# Mutating a minibinder against ATP phosphoribosyltransferase

ATP phosphoribosyltransferase catalyses the first step of histidine biosynthesis. The target here comes from *Sorangium cellulosum*, and the sequence used may cover just one domain of the enzyme. The site spans a helix bearing tyrosines, the strands beside it and several loops rich in lysine and arginine.

Target sequence: MTKPLTIAVPKGRILKDLIPLVRRAGLDSTPLEENDRRLVRPTADGAFRYVFLKPDDVPTYVEYGAADLGVSGRDTLLERRHDLYTPLDLGIGRCRLVVAGPEDTEVPDLPRVATKYPRIAGDHFASKGVVAEIIPVHGSVELAPLVGLSHLIVDIVETGSTLRENRLEVLETVTEVSTQLIANRASYKLRSDVIRPLVERLRAATAGAGR

Starting binder, 68 residues long: MRRGSRRAIAFRVLLRFFLDAVRDAAAEGGDTEEVLEYYAELFEEKFGPEYVAFIERRYRRARRELAR

Structure prediction before any mutation:
Amino acid sequence: MTKPLTIAVPKGRILKDLIPLVRRAGLDSTPLEENDRRLVRPTADGAFRYVFLKPDDVPTYVEYGAADLGVSGRDTLLERRHDLYTPLDLGIGRCRLVVAGPEDTEVPDLPRVATKYPRIAGDHFASKGVVAEIIPVHGSVELAPLVGLSHLIVDIVETGSTLRENRLEVLETVTEVSTQLIANRASYKLRSDVIRPLVERLRAATAGAGR
Amino acid sequence: MRRGSRRAIAFRVLLRFFLDAVRDAAAEGGDTEEVLEYYAELFEEKFGPEYVAFIERRYRRARRELAR
Repeated sequence: MTKPLTIAVPKGRILKDLIPLVRRAGLDSTPLEENDRRLVRPTADGAFRYVFLKPDDVPTYVEYGAADLGVSGRDTLLERRHDLYTPLDLGIGRCRLVVAGPEDTEVPDLPRVATKYPRIAGDHFASKGVVAEIIPVHGSVELAPLVGLSHLIVDIVETGSTLRENRLEVLETVTEVSTQLIANRASYKLRSDVIRPLVERLRAATAGAGR
Repeated sequence: MRRGSRRAIAFRVLLRFFLDAVRDAAAEGGDTEEVLEYYAELFEEKFGPEYVAFIERRYRRARRELAR
């Protein structure tokens, strides 16, 4: 009996975009749909199973072999190095990682920057020759300038509504973000007979978007 | 990073993930026994059959701590 292929899937915003992509690829999307509390959700034919995780945990699950494949935002992958393959950009969950700050406020020469992405932010300001104090935060990053914790933030922006509600404006784009298919190195080599056809079906579904 | 410790690192990382998953499932009204089954299979496959009993013992300990 062949062991099912395990795919780590992030909870949250990306899931909505992933469902139609999986369906277009001819894969069973039913376990991805809402109202299921289970951690592990097998497909009807038992060929693979989805494991639902916090987004930040997906690459680590894949790296250490708890999952064979995973779906992760490029922001997560850039923020921490992982020993894994990225065979396909799924082209979903598009957004931007930006530097933002209060409207009409001058930025000091040595800004304090609040972010959940301290590595990306540090690299960004260093690449510009700016000495910045990076303040790692875990949530509610947009509040940091309002309470005087920081002058700037580095955060994900999709629509910009949260920034506008907090009177913050985008000052520059750090990088574009989309959703990547990722693979465990050992699984990619040892289970290629299952994984490669799956990757090609997903690739075709990505390329056929709008058909 | 130390190459000779990759197995030891993987063990610690996966054990933490297991214990966190039990806690999260319990907090969310989920099925903690499903978590046990998934991780018992995973540890057996990656580290050996003796770790099924190990994971079961850690599961029971975690459940007792949550009952407090």

All structures and outcomes below are computed predictions rather than measurements, so real binding may differ.

The starting binder meets the site with two helices. On helix 1, I9, A10 and V13 gather around the target's Y64, while F17 lies against the target's D57, T60 and Y61. On helix 2, E34 reaches the target loop around R38, Y38 rests on the target's strands, and Y39 meets the target's Y61. Salt bridges border these patches. Each mutant is made from, and compared with, the best design so far, called the incumbent.

## L14K and K46L

The first mutant combines L14K in helix 1 with K46L in helix 2, and it comes out far behind in the prediction. In the starting binder, L14 grazes the target's Y64 and A66, and K46 grazes the target's Y64 and G65. The mutant cannot be placed on the target with confidence, so its contacts are unreliable.

A charge at position 14 may be costly beside a largely nonpolar patch, but the mutations arrive together and neither can be blamed alone. Both are dropped.

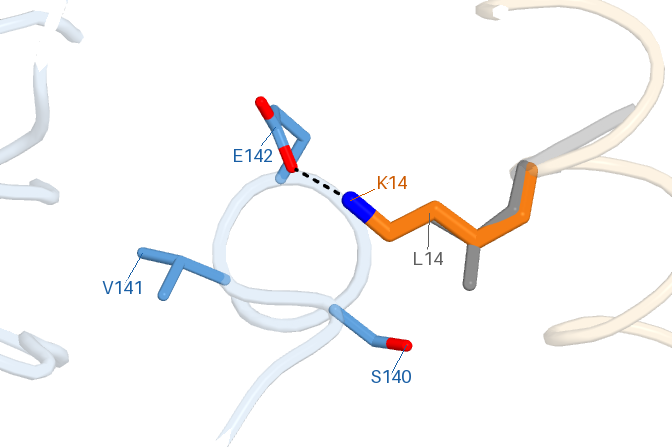
L14K near target S140, V141 and E142, with the old binder laid onto the new pose, the old side chain in gray, the new one in orange and target residues in blue. Here and below, any dashes link polar atoms that lie close in one sampled model; only those that persist from model to model count as bonds in the text.

## E34L

With E34L in helix 2, the binder comes out about level with the incumbent. The glutamate lies against the target's R38 and L39 and hydrogen-bonds to the backbone of L39 and V40. Leucine has no polar group for those bonds and keeps only the contact with R38.

Elsewhere, salt bridges appear from binder R6 to target E63 and from binder E28 to target K11, which may offset the loss. The starting design stays.

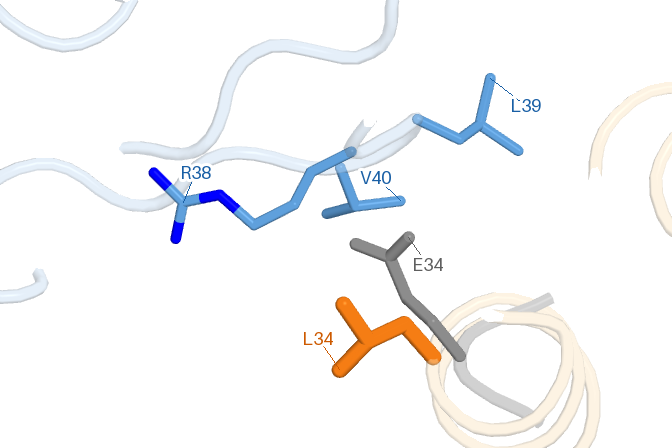
E34L beside target R38, L39 and V40.

## F17V

Shrinking a helix 1 side chain with F17V leaves the prediction essentially unchanged. Valine still touches the target's D57 and Y61, but does not reach T60 as phenylalanine does. Binder E28 gains a salt bridge to target K11, while binder E41 loses its bridge to target R49. An aromatic ring appears dispensable here, though the mutation is not kept.

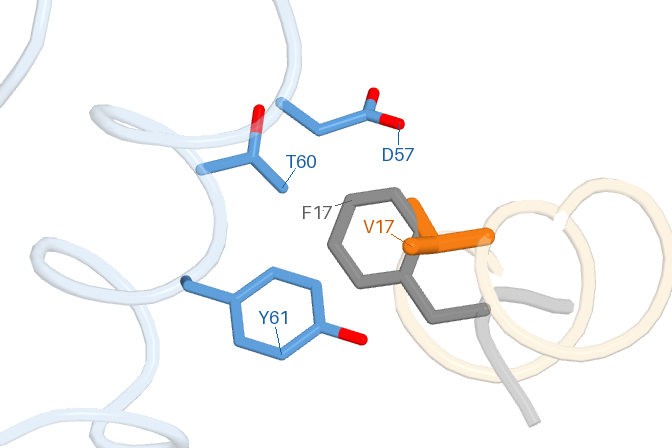
F17V with target D57, T60 and Y61.

## F17T

At the same position, F17T comes out slightly behind. Phenylalanine has a defined seat on the target's helix, whereas the threonine mutant has no dependable pose. Threonine is about the size of valine, with a hydroxyl replacing a methyl, so the comparison suggests that this spot prefers a nonpolar side chain. The incumbent holds.

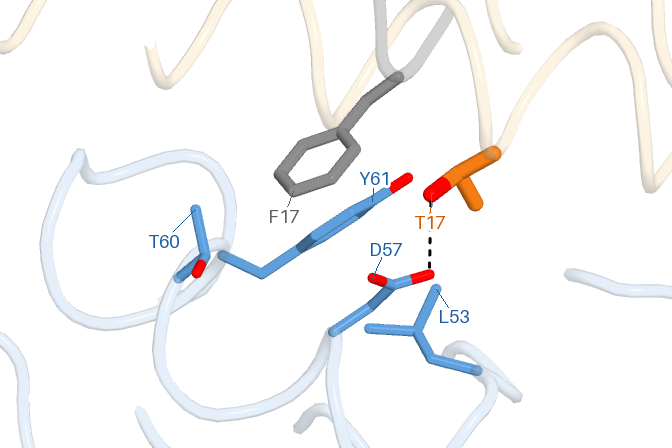
F17T with target L53, D57, T60 and Y61.

## E45Q

E45Q removes a charge from helix 2, and the prediction is roughly a tie. The glutamate's salt bridge to target K3 becomes a hydrogen bond, and glutamine still lies alongside the lysine. A neutral polar partner seems to serve about as well as a charged one, although a new salt bridge from binder R6 to target E63 may also compensate. The binder keeps E45.

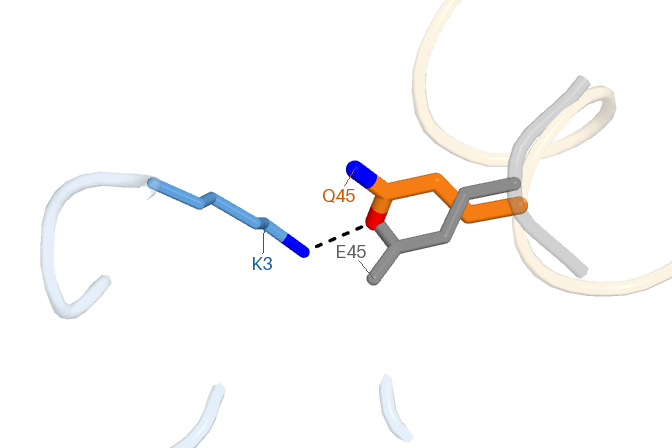
E45Q next to target K3.

## E45W

The bulkier E45W also finishes about even with the incumbent. Tryptophan gives up the salt bridge and only brushes the target's K3 and G65. Taken with the glutamine mutant, this suggests that the charge pair contributes little, as is common where water competes for both partners. The mutation is set aside.

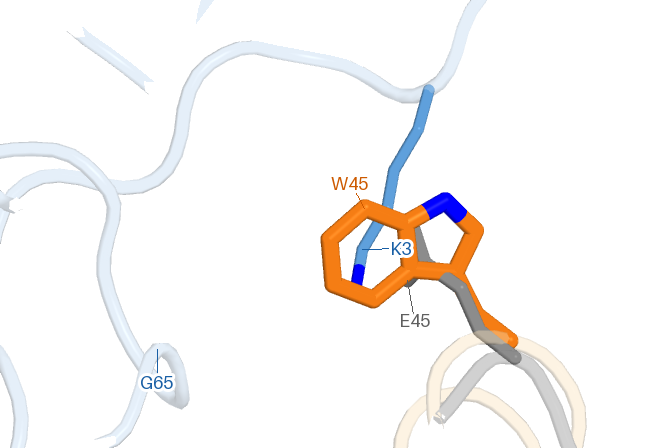
E45W near target K3 and G65.

## Y39M

Y39M, in helix 2, comes out neither ahead nor behind. The tyrosine presses against the target's Y61 and hydrogen-bonds to it, while methionine makes no lasting contact with the target. Binder V13 and L14 now touch Y61, so nonpolar neighbours may be covering for the missing ring. The starting design remains the incumbent.

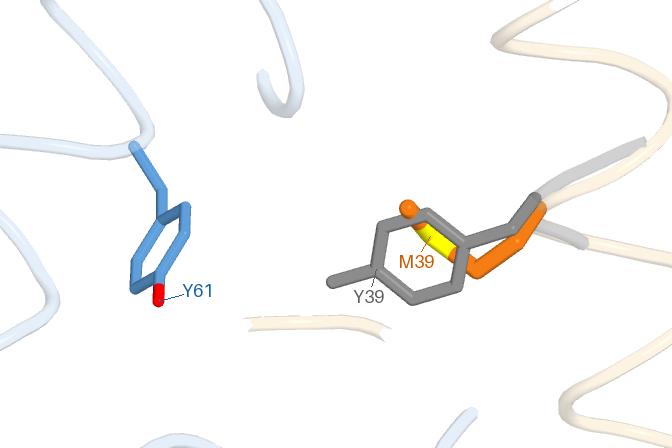
Y39M beside target Y61.

## F17L

Back in helix 1, F17L comes out far ahead in the prediction. Leucine keeps phenylalanine's contacts with the target's T60 and Y61 and lets go of D57. Binder Y38 trades a contact with target R49 for one with Y61, and binder E28 forms a salt bridge with target K11.

That bridge also appears with E34L and F17V, which only tie, so it is unlikely to explain the gain alone. Shape may matter more: leucine is nonpolar, reaches further than valine and is less bulky than phenylalanine, which could let the helices settle better on the site. The F17L mutant becomes the incumbent.

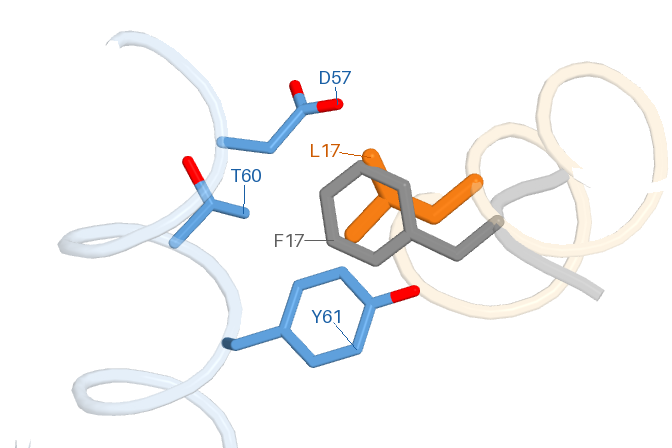
F17L against target D57, T60 and Y61.

## E34N

Adding E34N puts the design ahead of the new incumbent. Like glutamate, asparagine touches the target's R38 and hydrogen-bonds to the backbone of L39 and V40, though its packing shifts from L39 to V40. Its neighbours also engage. Binder D31 makes a backbone-to-backbone hydrogen bond with target R37 and rests against R38, and binder V35 meets target L39. Binder L17 loses touch with target T60, as does binder Y38 with target L39.

A plausible reading is that the shorter side chain draws this end of helix 2 toward the target loop while preserving bonds that leucine cannot make. E34N is carried forward with F17L.

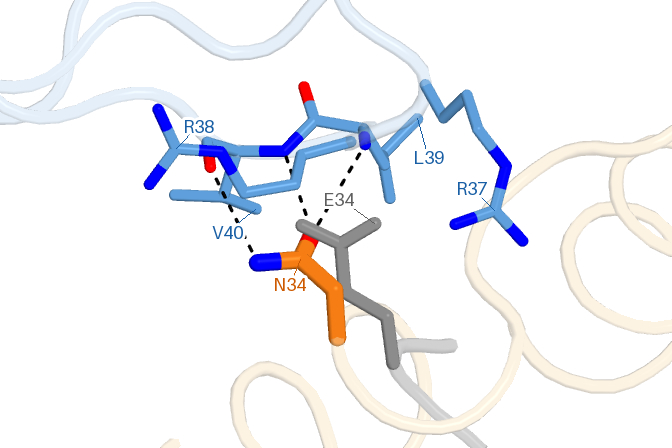
E34N alongside target R37, R38, L39 and V40.

## G29W

G29W, in the loop after helix 1, makes little difference to the prediction. The glycine backbone hydrogen-bonds to the target's R37, whereas tryptophan finds no stable partner on the target. The backbone bond from binder D31 to R37 also goes, but binder E28 gains a salt bridge to that arginine. One way of holding R37 may be replacing another. Glycine stays.

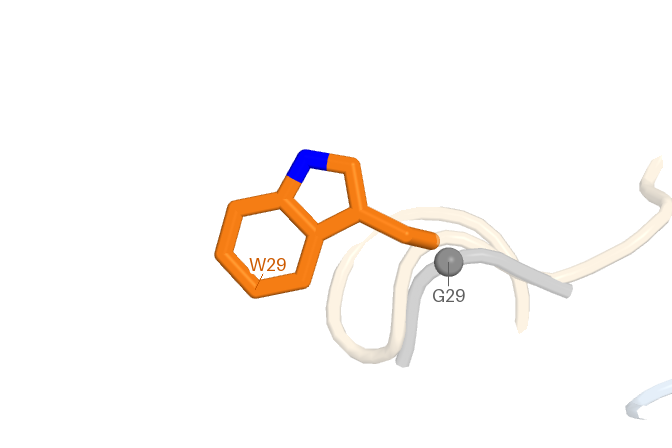
G29W, with no target residue close enough to draw.

## A10F

Enlarging a helix 1 residue with A10F probably puts the design behind, though this outcome is uncertain. Both alanine and phenylalanine sit against the target's Y64, but with the larger ring, binder I9 and L14 lose their contacts with that tyrosine. The small alanine may be what lets its neighbours close around Y64, and it is retained.

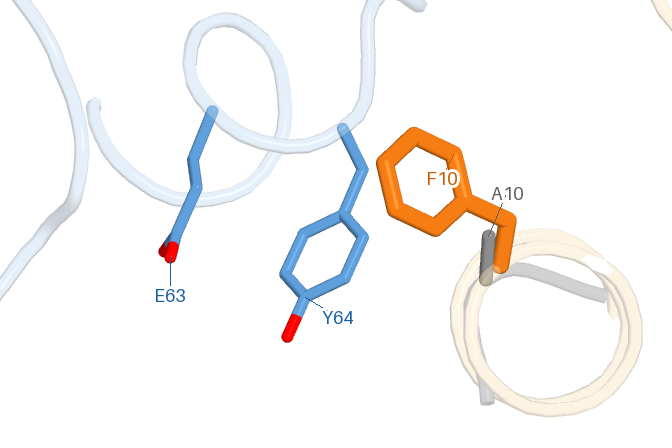
A10F with target E63 and Y64.

## L66A

In helix 3, L66A comes out about level. Neither leucine nor alanine has a consistent contact with the target, which fits the neutral outcome. Elsewhere, binder L17 regains target T60 and binder E28 loses its bridge to target K11. The incumbent is unchanged.

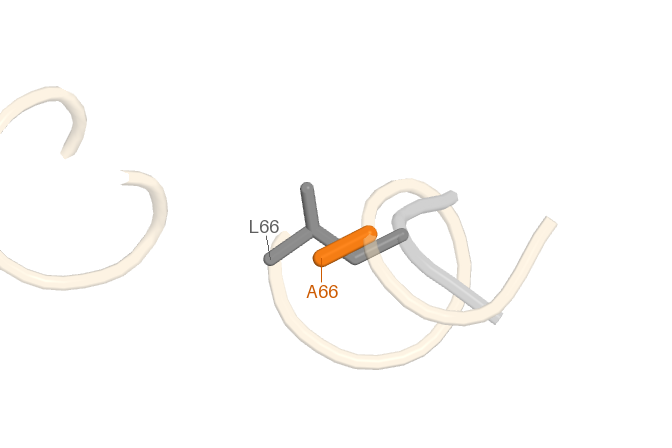
L66A, with no target residue near enough to show.

## Y38F and Y39F

Together, Y38F and Y39F strip the hydroxyls from adjacent helix 2 tyrosines, and the mutant comes out ahead in the prediction. Binder position 38 loses its hydrogen bond to the backbone of target A66, but stays against the target's V40, R49 and V51 and adds T6. Position 39 loses its hydrogen bond to target Y61 while keeping the ring contact. Binder L17 again reaches target T60.

A hydroxyl entering an interface must shed water, and its new hydrogen bond does not always repay that cost. This may be why plain rings do better here, although neither mutation is tested alone and the credit cannot be divided. Both join the incumbent.

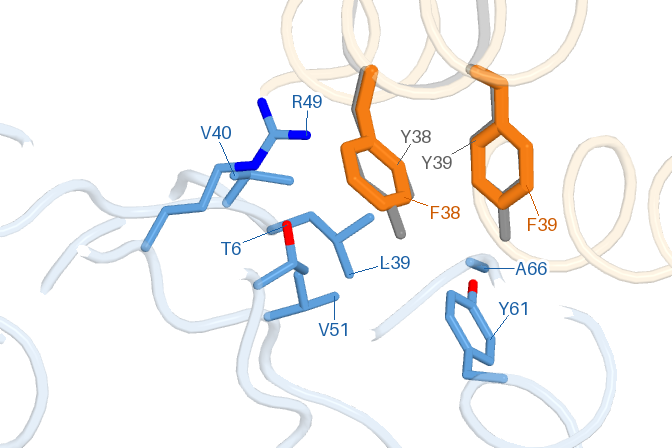
Y38F and Y39F among target T6, L39, V40, R49, V51, Y61 and A66.

## L14E

L14E places an acid in helix 1, and the prediction puts it behind the incumbent. Glutamate lies against the target's Y64 just as leucine does, but brings a charge into largely nonpolar surroundings. Binder A25 gains a contact with target L39, while binder D24 ends up near the like-charged target D57. Partial burial of the new charge, that repulsion or both could explain the setback. Leucine is kept.

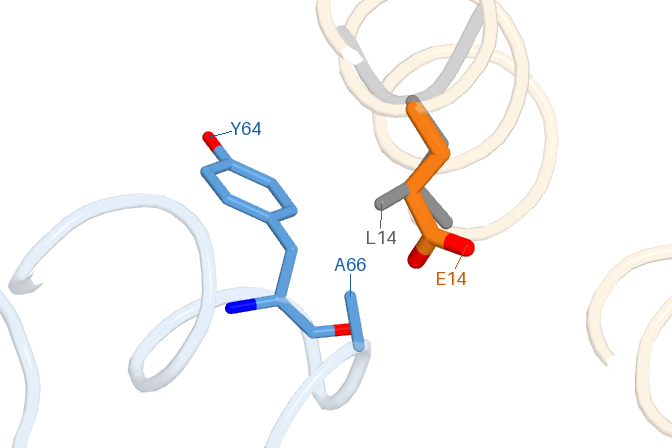
L14E near target Y64 and A66.

## The design with F17L, E34N, Y38F and Y39F

The best design overall carries F17L, E34N, Y38F and Y39F. It comes out far ahead of the starting binder, and its interface is predicted with confidence.

Final sequence: MRRGSRRAIAFRVLLRLFLDAVRDAAAEGGDTENVLEFFAELFEEKFGPEYVAFIERRYRRARRELAR

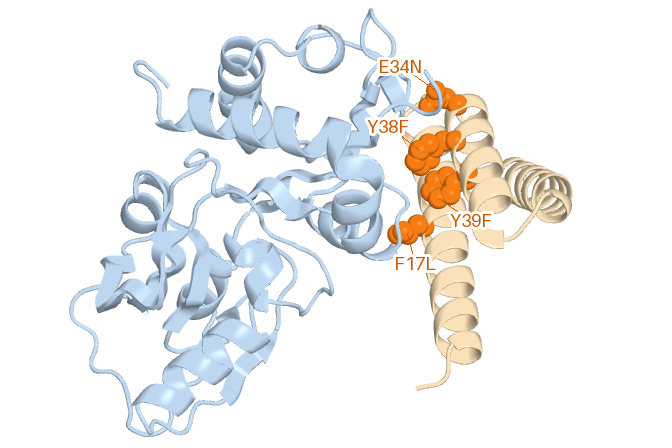
The whole final complex, with the target in pale blue, the binder in pale orange and the side chains that differ from the start as orange spheres.

## What this target wants from a binder

The predictions favor a nonpolar core of well-sized side chains. Binder A10, V13 and L14 surround the target's Y64, and position 10 is probably best left small. Charge at position 14 is worth avoiding, since both mutants carrying one fall behind, though one has a second mutation. At position 17, facing target T60 and Y61, leucine does far better than phenylalanine, while valine only matches the ring and polar threonine slightly trails it.

On helix 2, the predictions prefer a pair of phenylalanines to a pair of tyrosines, with binder F38 on the target's strands and F39 against target Y61. Position 34 does best with asparagine, a short polar residue that hydrogen-bonds to the backbone of target L39 and V40 while the binder's loop lies along target R37 and R38.

Around the edge, binder D24, E28, E41 and E45 pair with the target's K54, K11, R49 and K3, respectively. These acids complement a basic rim, but the one tested directly, E45, is replaceable. Tryptophan at binder position 29 or 45 brings no predicted benefit. Every mutation retained makes a side chain smaller, so at this site the predictions favor a close fit over added bulk.